The surface this binder covers is a patch of strands, rich in hydrophobic side chains and bordered by loops and a helix. It belongs to a deazaflavin-dependent oxidoreductase of the nitroreductase family, from Microbacteriaceae.

The target's sequence: MPPIERMLADVTGGRMQISSVFVPSLILTTRGAKSGLARDTVLMYTADGYGRAIVAGTNWAAPSHPAWTYNLLAHPEAEITVRGRRYVVRASVIDGDARDRVWRHLESQWPEYRAYERDSGRTARLFLLTLVRKLHG

The starting binder, a nanobody of 118 residues: QVQLVESGGGLVQAGGSLRLSCAASGSIKYINAYGWYRQAPGKERELVAAIILEFGITYYADSVKGRFTISRDNAKNTVYLQMNSLKPEDTAVYYCAADDVYTGKLYWGQGTQVTVSS

All structures and binding outcomes here come from computation, and none from measurement. Numbering runs sequentially along each chain rather than by an antibody scheme, and residues are the binder's unless marked as the target's. Each design is built on and compared with the baseline, the best design so far.

What happens with N32I and E54I, when N32 in CDR1 hydrogen-bonds to target S25 and E54 in CDR2 to the backbone of target M44? The pair is predicted to impair binding, and no reliable pose emerges. Isoleucine side chains cannot form either bond, which may be the cost.

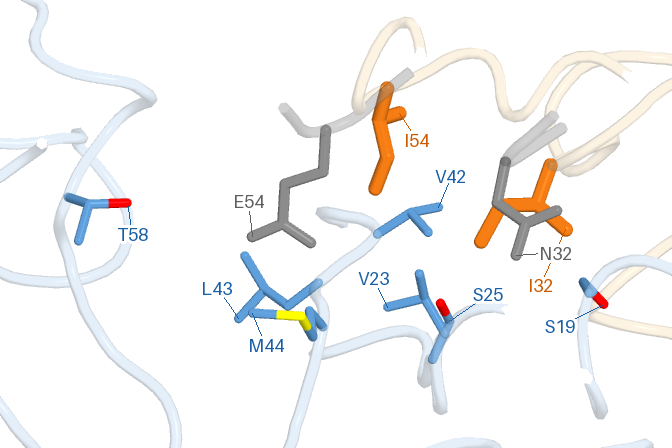
N32I and E54I near target S25 and M44, with old side chains gray, new ones orange and target residues blue. Throughout, dashed lines are the polar contacts of just the one model drawn; the description keeps to bonds found in a majority of the models.

What about A33V in CDR1, where alanine rests on target I18, with G104D in CDR3, where glycine grazes target R83? This design is predicted to stabilize the complex and becomes the baseline. V33 has no steady contact, D104 forms a salt bridge with target R83, and Y59 now meets target I18, although CDR3 loses two backbone hydrogen bonds. The charge pair plausibly helps, but neither substitution is tested alone.

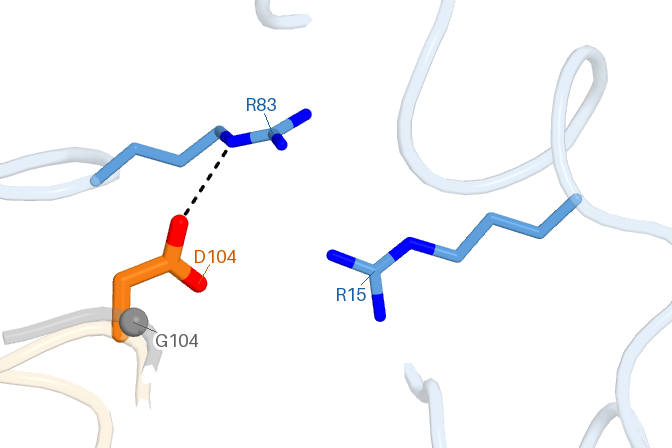
G104D beside target R15 and R83.

Y30 lies against target I27 and V42 and hydrogen-bonds to target D40, while Y102 also touches target I27. How do Y30L and Y102D fare? They are predicted to impair binding severely, leaving no dependable pose. Removing both rings probably uncovers the hydrophobic patch, and leucine cannot replace the hydroxyl.

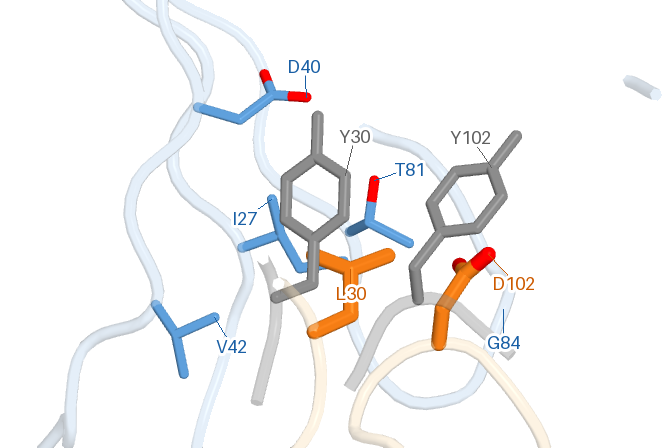
Y30L and Y102D with target I27, D40 and V42.

V101 in CDR3 sits on target S25, L26 and I27, so what does V101A do? On its own, it is predicted to destabilize the complex greatly. The binder cannot be placed with confidence, suggesting that valine's two methyl groups supply important packing against this strand.

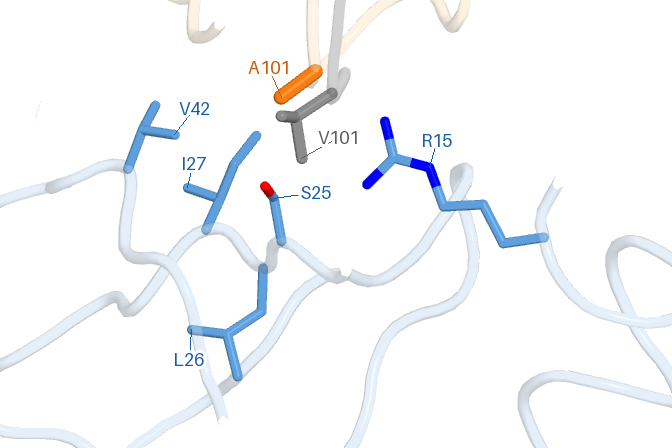
V101A at target S25, L26 and I27.

Suppose I52N replaces a side chain touching target V23, M44 and W110, while E54Q removes the charge beside target M44. What follows? Predicted binding is about unchanged, and the baseline stays. The pose shifts: N52 hydrogen-bonds to the backbone of target V21, and Q54 leans on target V42. The new contacts may offset those lost.

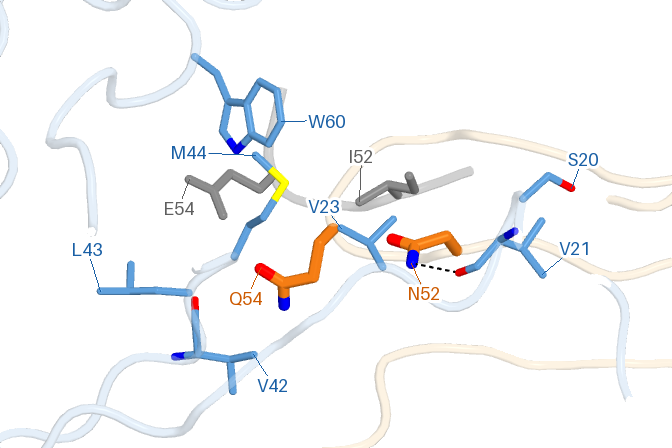
I52N and E54Q among target V21, V23, V42 and M44.

Where do Y30R and L53F lead, given that Y30 bonds to target D40 and L53 touches target W60? They are predicted to impair binding sharply, with no settled pose. Arginine could in principle pair with aspartate, but the lost tyrosine ring or the added bulk at 53 may outweigh that.

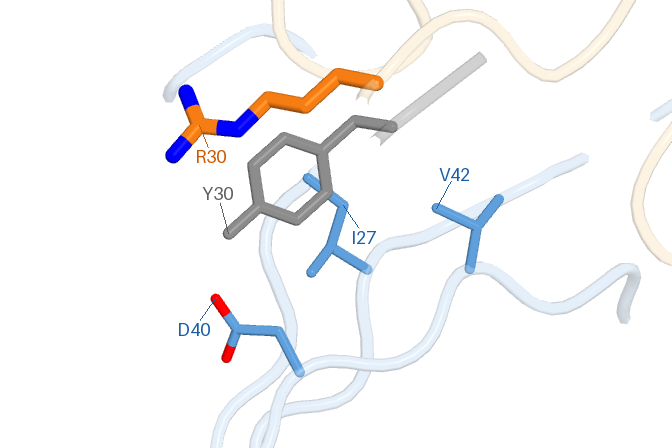
Y30R facing target I27, D40 and V42.

V33 lacks a steady partner, whereas E54 bonds to the backbone of target M44. What comes of V33T with E54W? Together they are predicted to destabilize the complex strongly. No trustworthy pose results; tryptophan may be too large here, though threonine's share is unknown.

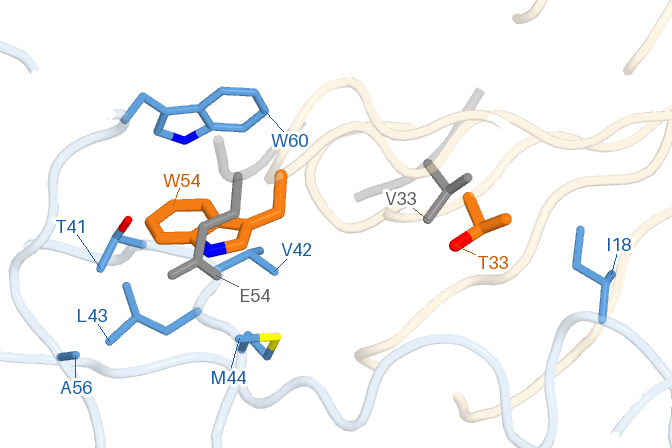
V33T and E54W near target I18, M44 and W60.

And if E54Q, at that same contact with target M44, accompanies L106D, at a CDR3 position with no lasting target contact? This combination is predicted to impair binding, and its pose is uncertain. Since Q54 is tolerated alongside N52, suspicion falls on D106, though that tolerance may depend on the shifted pose.

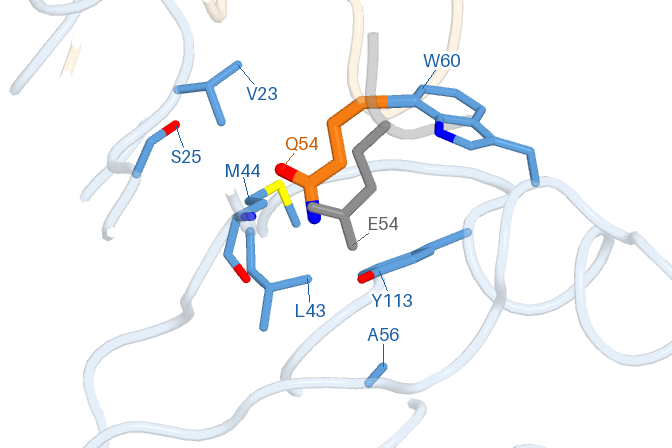
E54Q with target L43, M44 and W60.

In CDR2, I57 touches target W110 and E112, and Y59 touches target I18. What is the effect of I57L and Y59W? The design is predicted to destabilize the complex and has no clear pose. Both positions stay hydrophobic, so shape or size may be at fault.

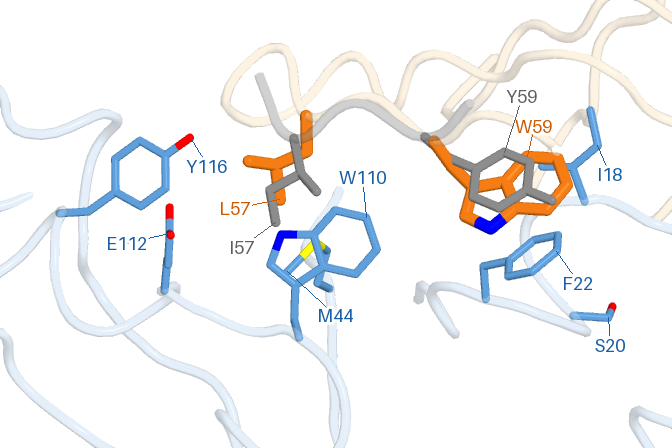
I57L and Y59W near target I18, W110 and E112.

What if I57G removes the side chain facing target W110 and E112 altogether? Binding is predicted to hold about level, so the baseline keeps isoleucine. G57 only brushes target Y116, but new hydrogen bonds, from Y37 to the backbone of target Q17 and from the L53 backbone to target W60, may compensate.

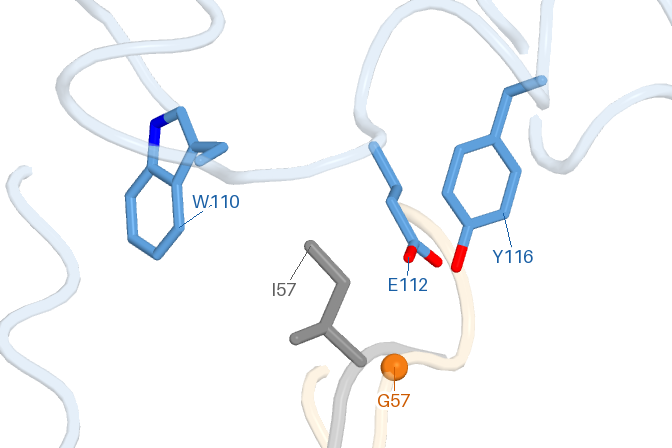
I57G with target W110, E112 and Y116.

How does the binder respond to Y30D, over target I27, D40 and V42, plus L53I, against target W60? These substitutions are predicted to impair binding heavily, and no convincing pose appears. Aspartate may repel target D40, but the common thread in all three replacements of Y30 is the missing ring, each time with a second substitution clouding the cause.

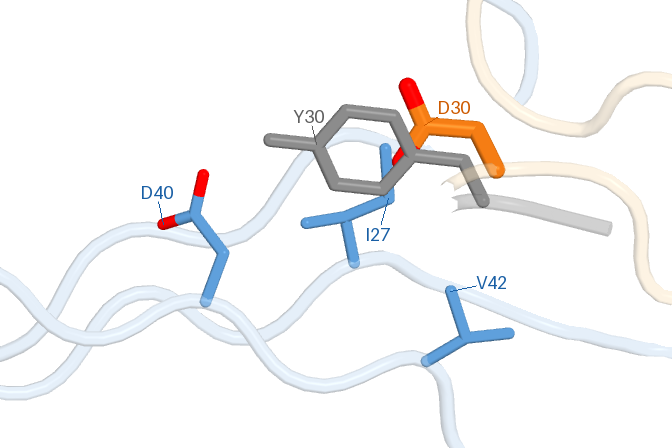
Y30D beside target I27, D40 and V42.

What does V101N do to the spot where valine covers target S25, L26 and I27? Like alanine, asparagine is predicted to destabilize the complex greatly, without a reliable pose. With both a smaller and a polar residue faring badly, the site appears to need hydrophobic bulk.

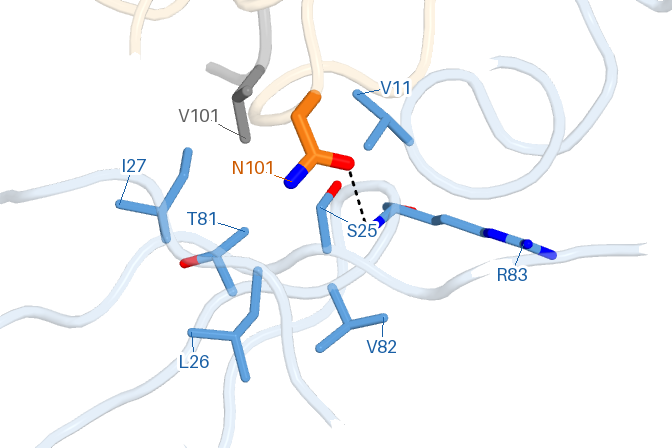
V101N near target S25, L26, I27 and R83.

K29 in CDR1 only skims target D40 and V42, while Y59 rests on target I18. What should we expect of K29V with Y59L? They are predicted to impair binding, and the pose is unresolved. Both designs that replace Y59 lose ground, hinting that tyrosine suits this site, though neither isolates it.

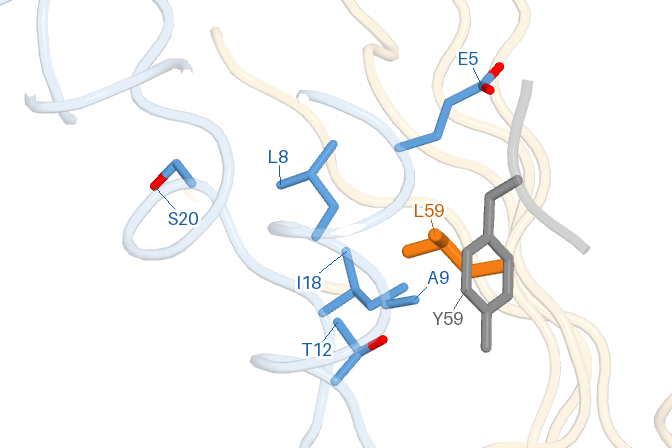
Y59L with target T12, I18 and S20.

What happens when N32L alters the hydrogen-bond partner of target S25, and L53I reshapes the contact with target W60? The pair is predicted to destabilize the complex severely, giving no firm pose. The lost bond could explain it, but so could isoleucine's branching near the backbone, since L53I now features in two large losses.

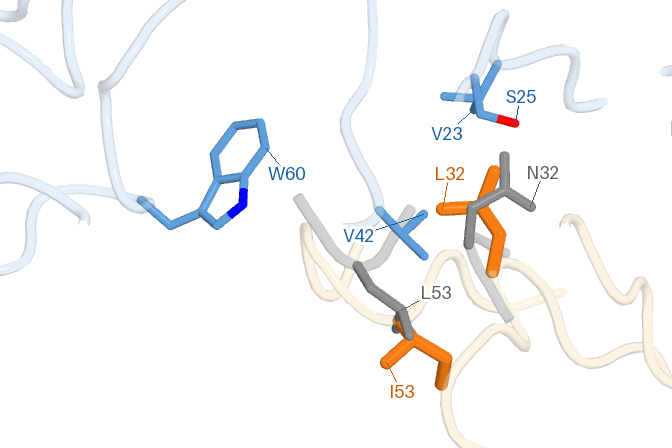
N32L and L53I near target S25, V42 and W60.

F55 in CDR2 nestles among target M44, T58, Y113 and Y116. What does F55N bring? It is predicted to improve binding greatly, and this design becomes the baseline. The N55 backbone hydrogen-bonds to target Y116 and the L53 backbone to target W60, while I57 reaches target Y113 and N32 reaches target V42. Despite its contacts, the ring may have kept the loop from settling into a better position.

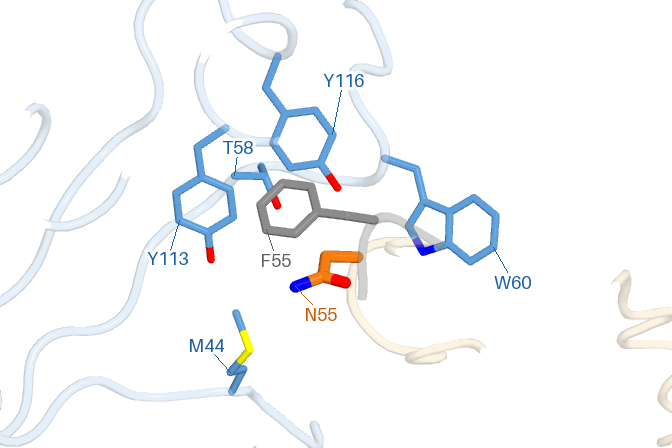
F55N among target M44, W60, Y113 and Y116.

With N32 bonded to target S25 and the N55 backbone to target Y116, how do N32P and N55F play out? They are predicted to impair binding strongly, so both asparagines stay. P32 touches target S25 and V42 without the hydrogen bond. F55 meets target M44 and Y113 and keeps the bond to target Y116, but L53 and E54 lose theirs to target W60 and M44. Undoing the previous gain could account for much of this, leaving proline's role unclear.

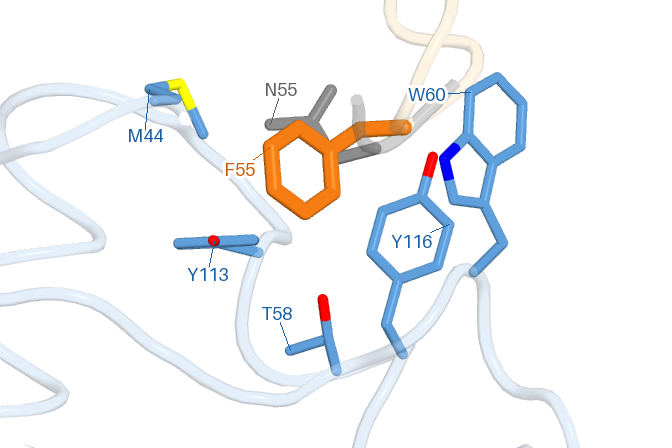
N55F among target M44, W60, Y113 and Y116.

Y34 has no consistent target contact, and I57 now lies against target W110, E112 and Y113. What of Y34L with I57M? The design is predicted to stabilize the complex, and both substitutions are kept. L34 likewise has no steady partner, while M57 touches target W110, Y113 and Y116. Framework residues L47 and R72 gain contacts with target S19 and W60, respectively, although D99 and D104 lose salt bridges to target R15. Flexible methionine may fit the aromatic cluster better, but an indirect effect of L34 cannot be excluded.

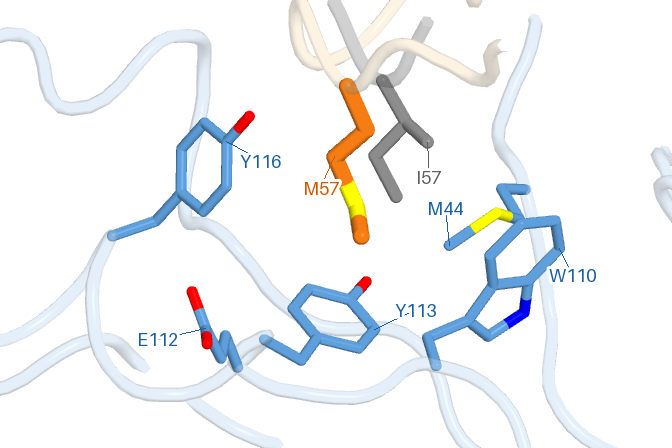
I57M with target W110, Y113 and Y116.

This last design is the best overall. It carries A33V, Y34L, F55N, I57M and G104D, which together are predicted to improve binding greatly over the start.

Its sequence: QVQLVESGGGLVQAGGSLRLSCAASGSIKYINVLGWYRQAPGKERELVAAIILENGMTYYADSVKGRFTISRDNAKNTVYLQMNSLKPEDTAVYYCAADDVYTDKLYWGQGTQVTVSS

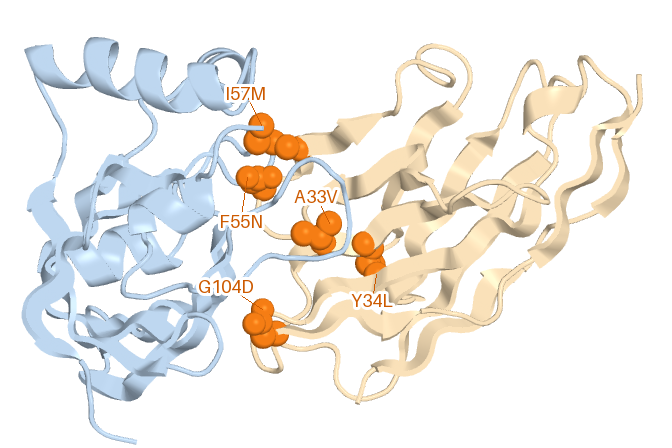
The final complex, with the target pale blue, the binder pale orange and side chains that differ from the start as orange spheres.

What, then, does this target want from a binder? On the strands around target I27 and V42, the predictions favor hydrophobic cover: most clearly valine at 101, along with tyrosines at 30 and 102. They also favor well-placed polar partners, with Y30 bonding to target D40, N32 to target S25, E54 to the backbone of target M44 and an acidic residue at 104 pairing with target R83, though this evidence comes from paired substitutions.

In CDR2, they favor a small polar asparagine at 55, with the loop's backbone bonding to target W60. Position 57 is more forgiving, and methionine there accompanies a gain. The things to avoid are shrinking V101 or making it polar, restoring phenylalanine at 55 and, less certainly, replacing Y30, L53 or Y59 or putting hydrophobic side chains at 32 and 54.